The feature that stands out on this target, a bacterial SnoaL-like protein (the sequence may be one domain of it), is a lone tryptophan in the binding site, set among proline, isoleucine, leucine, valine and phenylalanine. Structures and binding effects here are all inferred by computation; none has been observed in an experiment.

Target sequence: MIRPFNARMKAPLKPAIRNVYADGDTVIVFFDARGIARDGKPYVNTYAWFLDMRDDRIIRASAFFDSVAFNDFWTRVTPSE

The binder is an antibody Fv, and residues are numbered sequentially along each chain.

Starting Fv, VH then VL: VH: EVQLVESGGGLVKPGGSLRLSCAASGFTLSDQYMNWVRQAPGKGLEWVGRIGTKLSDDPTDYAAPVKGRFTISRDDSKNTLYLQMNSLKSEDTAVYYCTTLILDIDGIHILSYWGQGTLVTVSS VL: QSVLTQPPSVSGAPGQRVTISCTGSSSNIGGGNAVYWYQQLPGTAPKLIIYGDKFRASGVPDRFSASKSGPSASLAITGLQAEDEADYYCQSYDSSPDSLYVFGTGTKVTVL

Co-folded model of the target and the binder:
Amino acid sequence: MIRPFNARMKAPLKPAIRNVYADGDTVIVFFDARGIARDGKPYVNTYAWFLDMRDDRIIRASAFFDSVAFNDFWTRVTPSE
Amino acid sequence: EVQLVESGGGLVKPGGSLRLSCAASGFTLSDQYMNWVRQAPGKGLEWVGRIGTKLSDDPTDYAAPVKGRFTISRDDSKNTLYLQMNSLKSEDTAVYYCTTLILDIDGIHILSYWGQGTLVTVSS
Amino acid sequence: QSVLTQPPSVSGAPGQRVTISCTGSSSNIGGGNAVYWYQQLPGTAPKLIIYGDKFRASGVPDRFSASKSGPSASLAITGLQAEDEADYYCQSYDSSPDSLYVFGTGTKVTVL
């Protein structure tokens, strides 16, 4: 997912932290994100990253984000070669 | 390199006004949630307010003691954050800091940046 | 109006362990908001040492550790060194009206 995502970007995703939550070994980063797609249009989303941590390492990552915004970006923009 | 530099502090009488500036370099202010935090001499840190991103239409939040008297704004062309302080009281005497948290997505690091602070003294 | 309560001071000899408590409420730490810890050396801006309750910021030695349980958090410094003499503040989000962030009252760590 990351390489196919980056291949559709003209400018990389820039996050802005709204809040960080934590419970036990899970850190939740809630952030806005904006980047510029290859077609020159912005890609805008809001993410919640659920990071399961062990010994200061991420052992599992899950993400919630707006699938409407993502699918529009994903299907509209052709990846670079 | 990320830097935040506050300026505009000084001596002002109760009821007066003052505008603080926070000049940023190394990142775009309008892409981050920015906070003002103050510290009275010999006292602890106190959150003052926050401005959100340009994309979010610059939402602002203020602590109860300053709400209605202080206004946070930003000049994107100068990459500079402002704190307009009106109706100043002696209890507003403090060093004022601008600060932000930045998520480094590649390494999944949270980085904290603070300026050096600027002193505001409200005294007769 | 919200504040996180910390002891005014703690002290220890070099090499010892000190702990700093931070007590909040259901509107902040107890609501699942992450706890941050800041170190402030005299005459300087605060420096982030812990985020996400217990994760060390870049460059922070592992003799700094932290934990959270319910509305309370704790910072521990083991192997206490002279350079650790500073003020320490906890911080979290707060869901109360006219609040967003709340800091602790601050703890002065003295190295004997």

The tryptophan is W49. VH, mostly through CDR-H3, covers it along with the target's P15, I17, F31, L51 and I58. VL covers a more mixed stretch: N19 to A22, the acidic D25 and D56, and the apolar V27 and M53. Each round below changes two binder residues in the template, the best design so far. Try guessing the outcome from the old contacts before reading on.

### Round 1: VH Y33F/L55G

Y33 in CDR-H1 leans on the target's A16, I17 and R18 and hydrogen-bonds to D32. L55 in CDR-H2 covers R34 and V44. When Y33F/L55G is introduced into the template, predicted binding is left essentially unchanged, so the template stays. F33 keeps its three packing partners but loses the hydrogen bond, while G55 has no lasting contact. Probably neither lost contact carries much weight, though a pair can hide opposing effects.

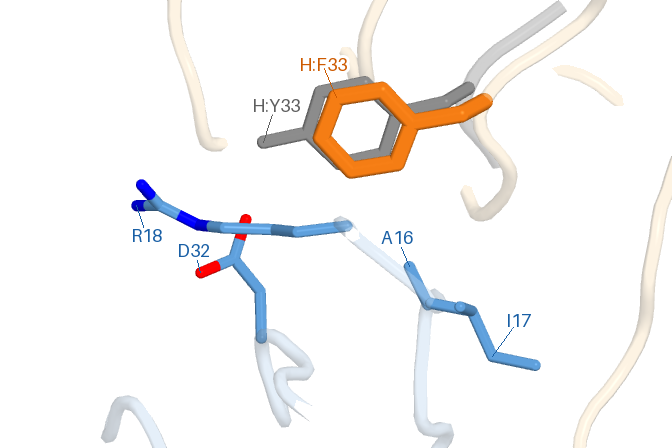
VH Y33F near target residues A16, I17, R18 and D32, with the old side chain in gray, the new one in orange and the target in blue. These views use one predicted model apiece and draw its polar contacts as dashes; some don't hold up in repeat predictions, and the text doesn't count them.

### Round 2: VH L103D/VL G32L

VH L103 in CDR-H3 sits against the target's P15, I17 and F31. VL G32 in CDR-L1 pairs backbone to backbone with A22. L103D/G32L is expected to weaken binding, and the template stays. D103 no longer reaches F31; L32 keeps the backbone pairing and adds contact with D23. Elsewhere, VH D31 loses its salt bridge with K14, and VH I105 loses P15 and W49. The likely reason is a negative charge placed among apolar side chains, though the pair doesn't prove it.

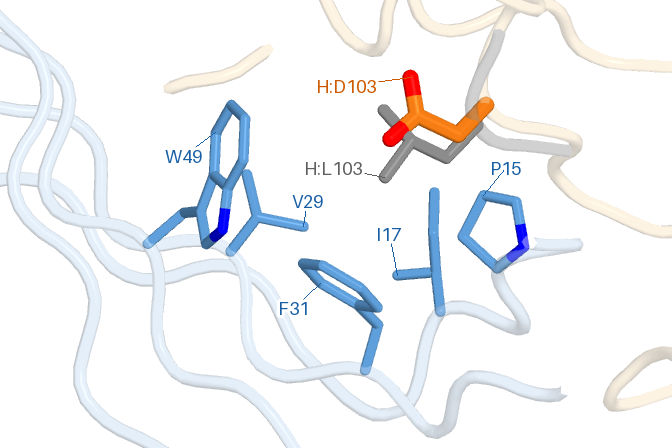
VH L103D near target residues P15, I17, V29, F31 and W49.

### Round 3: VH L101N/I105E

Both residues are in CDR-H3. L101 only grazes the target's I17, whereas I105 rests on P15 and W49. Summary for L101N/I105E: a predicted setback, with the template kept. N101 still grazes I17, but E105 holds on to nothing. Its neighbors slip too: L103 loses F31, I108 loses W49 and I110 loses V20. A charged glutamate probably suits the apolar surface around W49 poorly, though L101N may contribute.

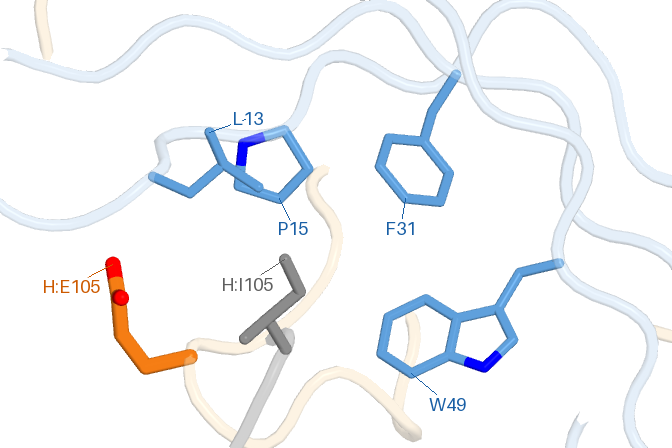
VH I105E near target residues L13, P15, F31 and W49.

### Round 4: VH L101V/VL K54P

VH L101 again grazes the target's I17. VL K54 in CDR-L2 packs against D25 and forms a salt bridge with it. For binding to the target, L101V/K54P is predicted to be detrimental, so the template stays. V101 behaves like the old leucine, while P54 moves to M53 and leaves D25 without its partner. VL D53 also loses its contact with A22. The probable reason is that proline can't supply the positive charge that D25 favors.

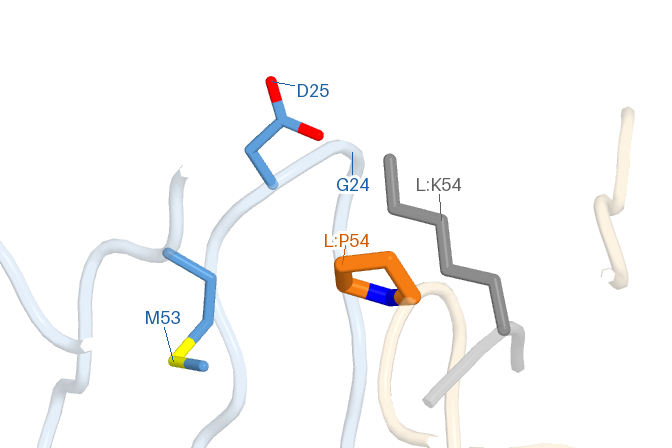
VL K54P near target residues G24, D25 and M53.

### Round 5: VH I105T/VL Y101F

VH I105 is back against the target's P15 and W49. VL Y101 in CDR-L3 grazes R18. When I105T/Y101F is introduced into the template, binding is predicted to stay about where it was, and the template stands. T105 still reaches P15 and W49, and F101 now grazes N19 instead of R18. Threonine is smaller and more polar than isoleucine but carries no charge, which may be why it's tolerated.

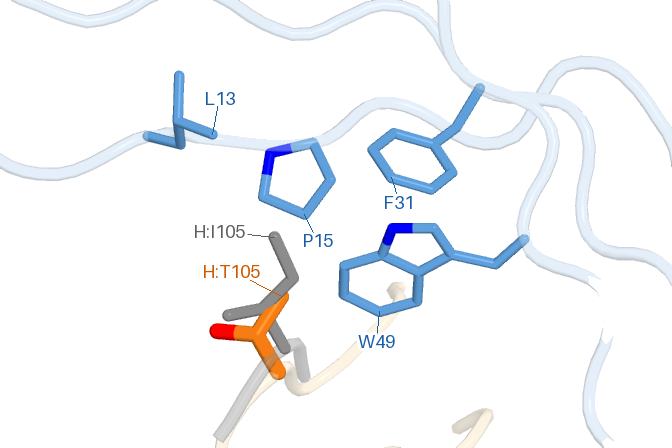
VH I105T near target residues L13, P15, F31 and W49.

### Round 6: VL F55Y/Y101F

F55 in CDR-L2 sits against the target's V27 and M53, while Y101 grazes R18 as before. F55Y/Y101F is expected to leave binding as is, and the template doesn't change. Y55 keeps both partners and adds D56; F101 shifts to graze N19. The aromatic ring at 55 is retained, which may explain the small effect. The extra contact with D56 brings no visible gain.

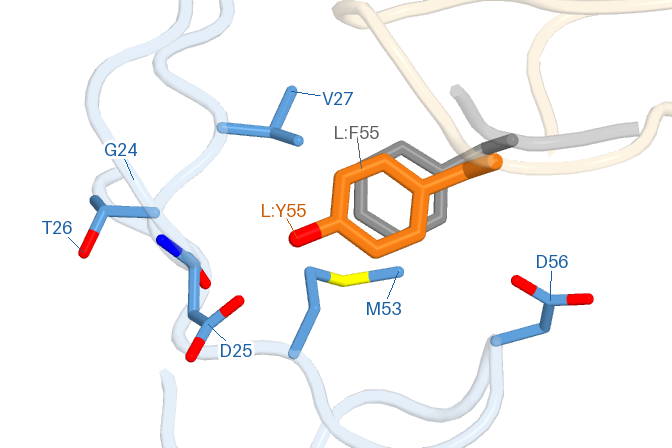
VL F55Y near target residues G24, D25, T26, V27, M53 and D56.

### Round 7: VH T53S/VL A57P

VH T53 in CDR-H2 grazes the target's A16, and VL A57 in CDR-L2 has no lasting contact. Summary for T53S/A57P: a neutral change by prediction, with the template kept. S53 now hydrogen-bonds to D32, as does VH S56 nearby. P57 still stands clear of the target, and VL A34 loses its backbone pairing with V20. The new polar contacts and the lost one may roughly cancel.

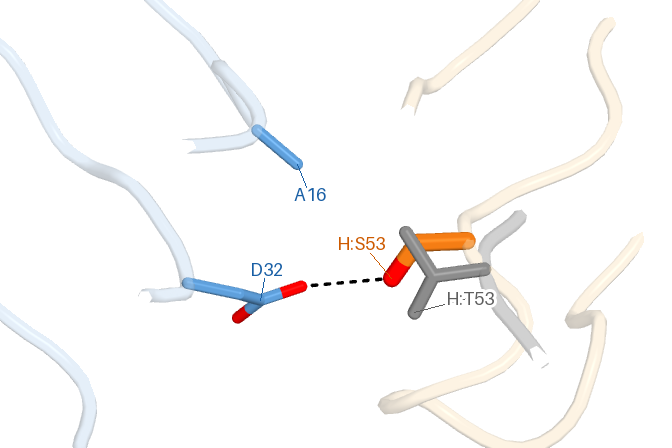
VH T53S near target residues A16 and D32.

### Round 8: VH D31R/L103Q

D31 in CDR-H1 forms a salt bridge with the target's K14, and L103 covers P15, I17 and F31. For binding to the target, D31R/L103Q is predicted to be strongly detrimental, so the template stays. The model doesn't settle on a trustworthy placement, leaving no new contacts to interpret. Reversing the charge opposite K14, putting a polar amide in an apolar spot, or both could be responsible.

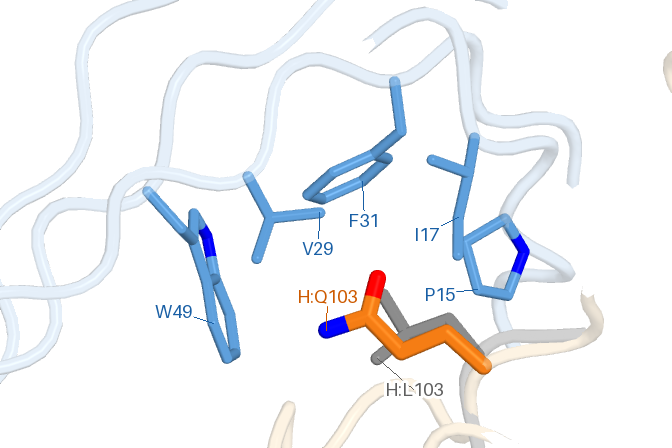
VH L103Q near target residues P15, I17, V29, F31 and W49.

### Round 9: VH I105L/VL Y93R

VH I105 rests on the target's P15 and W49. VL Y93 in CDR-L3 sits against N19. When I105L/Y93R is introduced into the template, predicted binding is improved, and this pair becomes the new template. L105 keeps both partners and adds L13, while R93 stays on N19. The backbone of VL R56 also gains a hydrogen bond to D56. Leucine is as apolar as its surroundings, so the added contact may help, but the pair doesn't show which substitution matters.

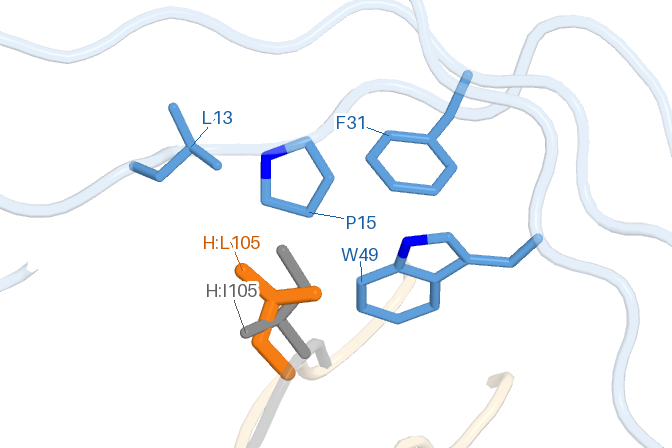
VH I105L near target residues L13, P15, F31 and W49.

### Round 10: VH Q32K/L105E

The side chain of Q32 in CDR-H1 hydrogen-bonds to the backbone of the target's P15. L105 covers L13, P15 and W49. Q32K/L105E is expected to weaken binding by a large margin, and the template stays. K32 keeps the hydrogen bond, but E105 loses every lasting contact, and VH I108 comes away from W49. Glutamate's charge beside apolar residues is the likelier cause, in line with round 3, although K32 isn't cleared.

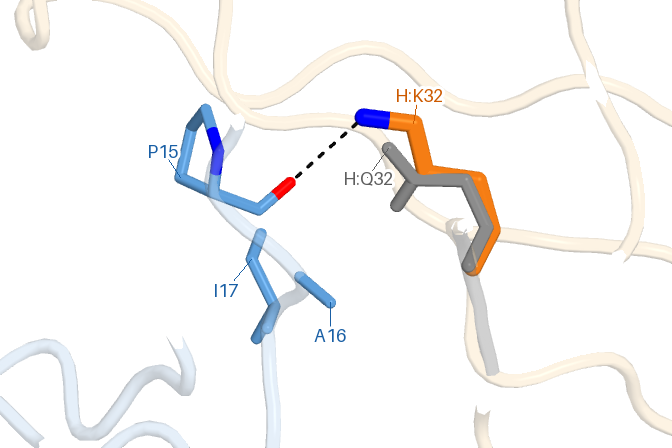
VH Q32K near target residues P15, A16 and I17.

### Round 11: VH Q32D/VL R93S

VH Q32 again bonds to the backbone of the target's P15, and VL R93 packs against N19. Summary for Q32D/R93S: a neutral change, as predicted, with the template kept. D32 merely grazes P15 and A16, while S93 hydrogen-bonds to N19. VL G32 and N33 gain hydrogen bonds to A22 and N19, but VL R56 loses its backbone bond to D56 and its packing there. These polar gains and losses may offset each other.

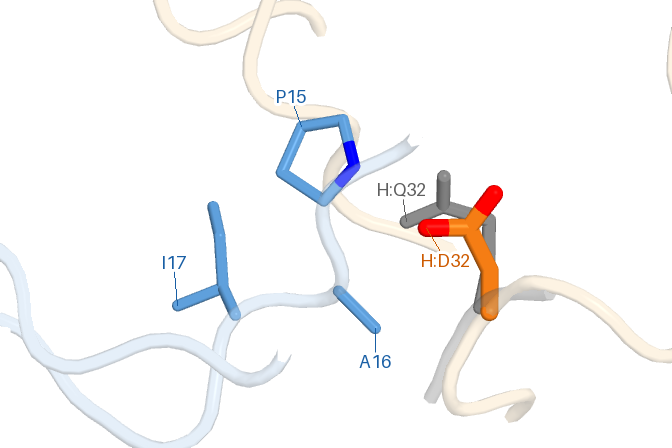
VH Q32D near target residues P15, A16 and I17.

### Round 12: VL N33H/R93Q

N33 in CDR-L1 grazes the target's N19, V20 and Y21, and R93 packs against N19. For binding to the target, N33H/R93Q is predicted to be neutral, and the template remains. H33 hydrogen-bonds to N19 and rests on Y21. Q93 bonds to N19 and to the backbone of R18. Meanwhile, VL F55 loses D25 and R56 loses the same D56 contacts as in round 11, which may cancel the polar gains.

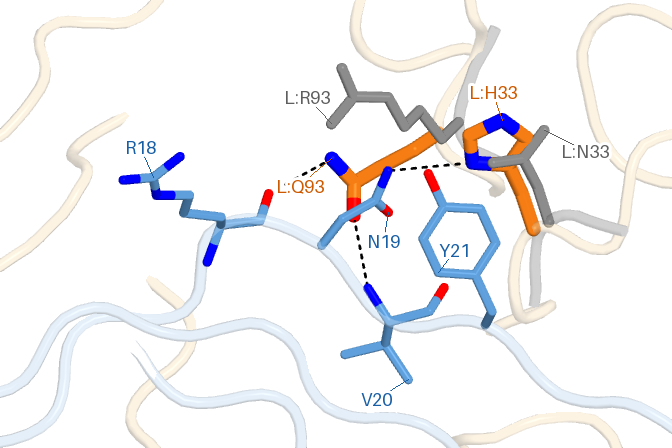
VL R93Q and N33H near target residues R18, N19, V20 and Y21.

### Round 13: VL G32L/F55P

G32 now only grazes the target's Y21 and A22, while F55 touches D25, V27 and M53. When G32L/F55P is introduced into the template, binding is predicted to improve, and the pair is carried forward. L32 pairs through its backbone with A22 and packs against D23. P55 drops D25 but keeps V27 and M53, perhaps because proline is apolar too. G32L was also part of round 2's setback, so its effect can't be read apart from its partner.

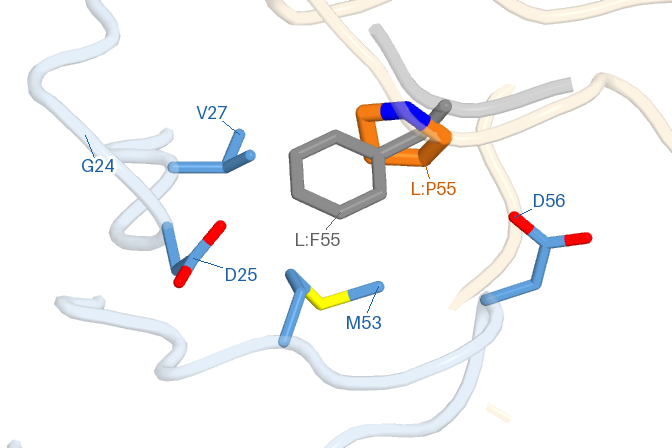
VL F55P near target residues G24, D25, V27, M53 and D56.

### Round 14: VH I102M/L103F

Both residues are in CDR-H3: I102 grazes the target's I17, and L103 covers P15, I17 and F31. I102M/L103F is expected to leave binding much the same, so the template stays. M102 still grazes I17, while F103 keeps its old partners and adds V29 and W49. L105 also gains F31, I108 gains L51 and I110 gains V20. The contacts don't explain why so much added packing brings no predicted gain.

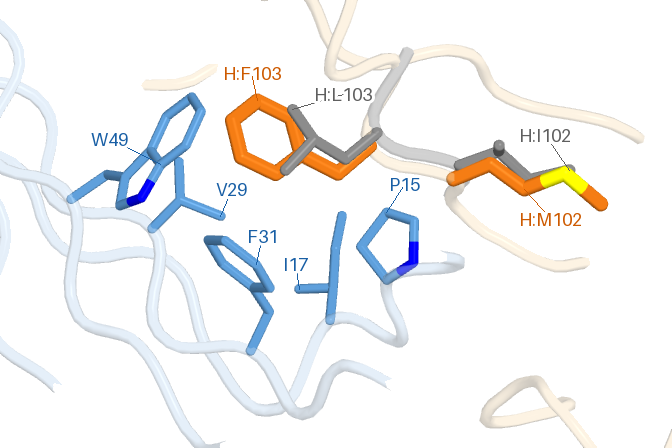
VH L103F and I102M near target residues P15, I17, V29, F31 and W49.

### Round 15: VH L103F/VL L100P

VH L103 has the same three partners as before, and VL L100 in CDR-L3 has no lasting contact with the target. Summary for L103F/L100P: a predicted improvement, and the new template. F103 again spans P15, I17, V29, F31 and W49, while P100 remains clear of the target. VH Y33 gives up R18 and D32. A large aromatic ring suits this apolar patch, but round 14 shows that L103F doesn't guarantee a gain, and the contacts don't reveal what L100P adds.

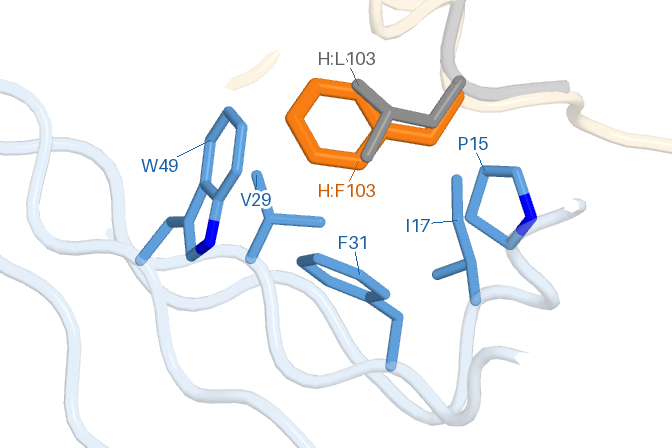
VH L103F near target residues P15, I17, V29, F31 and W49.

### Round 16: VL D53N/S95E

D53 in CDR-L2 rests on the target's A22, and S95 in CDR-L3 has no lasting contact. For binding to the target, D53N/S95E is predicted to be neutral, so the template is unchanged. N53 stays on A22 and E95 remains clear. VL N33 gains a hydrogen bond to N19, while K68 loses its bond to the backbone of A22 and R93 lets go of N19. Losing the charge at 53 may matter little because A22 is uncharged.

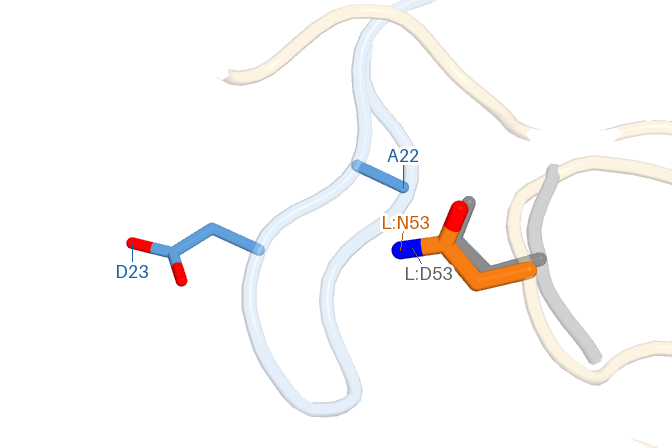
VL D53N near target residues A22 and D23.

### Where it ends up

The best design overall is the template from round 15, predicted to bind far better than the start. It carries VH L103F and I105L with VL G32L, F55P, Y93R and L100P.

Final Fv, VH then VL: VH: EVQLVESGGGLVKPGGSLRLSCAASGFTLSDQYMNWVRQAPGKGLEWVGRIGTKLSDDPTDYAAPVKGRFTISRDDSKNTLYLQMNSLKSEDTAVYYCTTLIFDLDGIHILSYWGQGTLVTVSS VL: QSVLTQPPSVSGAPGQRVTISCTGSSSNIGGLNAVYWYQQLPGTAPKLIIYGDKPRASGVPDRFSASKSGPSASLAITGLQAEDEADYYCQSRDSSPDSPYVFGTGTKVTVL

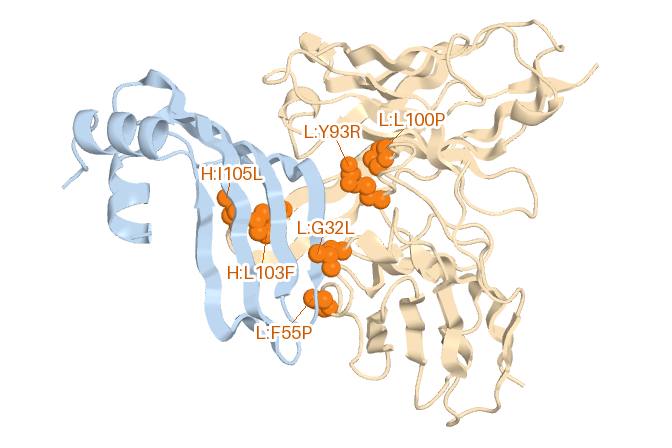
The whole final complex, with the target in pale blue, the binder in pale orange and the side chains that differ from the start as orange spheres.

### What this target wants

The predictions favor an apolar CDR-H3 over the patch around W49. VH 105 should be leucine or isoleucine; threonine is tolerated, but glutamate appears in two losing pairs, one of them a large loss. VH 103 should be leucine or phenylalanine, since aspartate and glutamine both appear in losing pairs. VH I108 and I110 complete this surface in the final model, though neither was varied.

On the VL side, the predictions favor a positive charge at 54 to meet D25; the one pair that removed it lost ground. R56, never varied, meets D56 in the same way. VL 55 is more permissive: phenylalanine, tyrosine and proline all keep V27 and M53 covered, and proline is in the final design. VL 93 also accepts several side chains that can reach N19, with arginine carried in the best design.

The main thing to avoid is a charged or strongly polar side chain against the W49 patch. Reversing the charge at VH D31, opposite K14, also looks risky, though it was tried only alongside L103Q. Extra hydrogen bonds at the polar edge are a weak guide, since several rounds gained them with no predicted benefit. Because every round changed two residues, these preferences are best treated as leads to test one substitution at a time.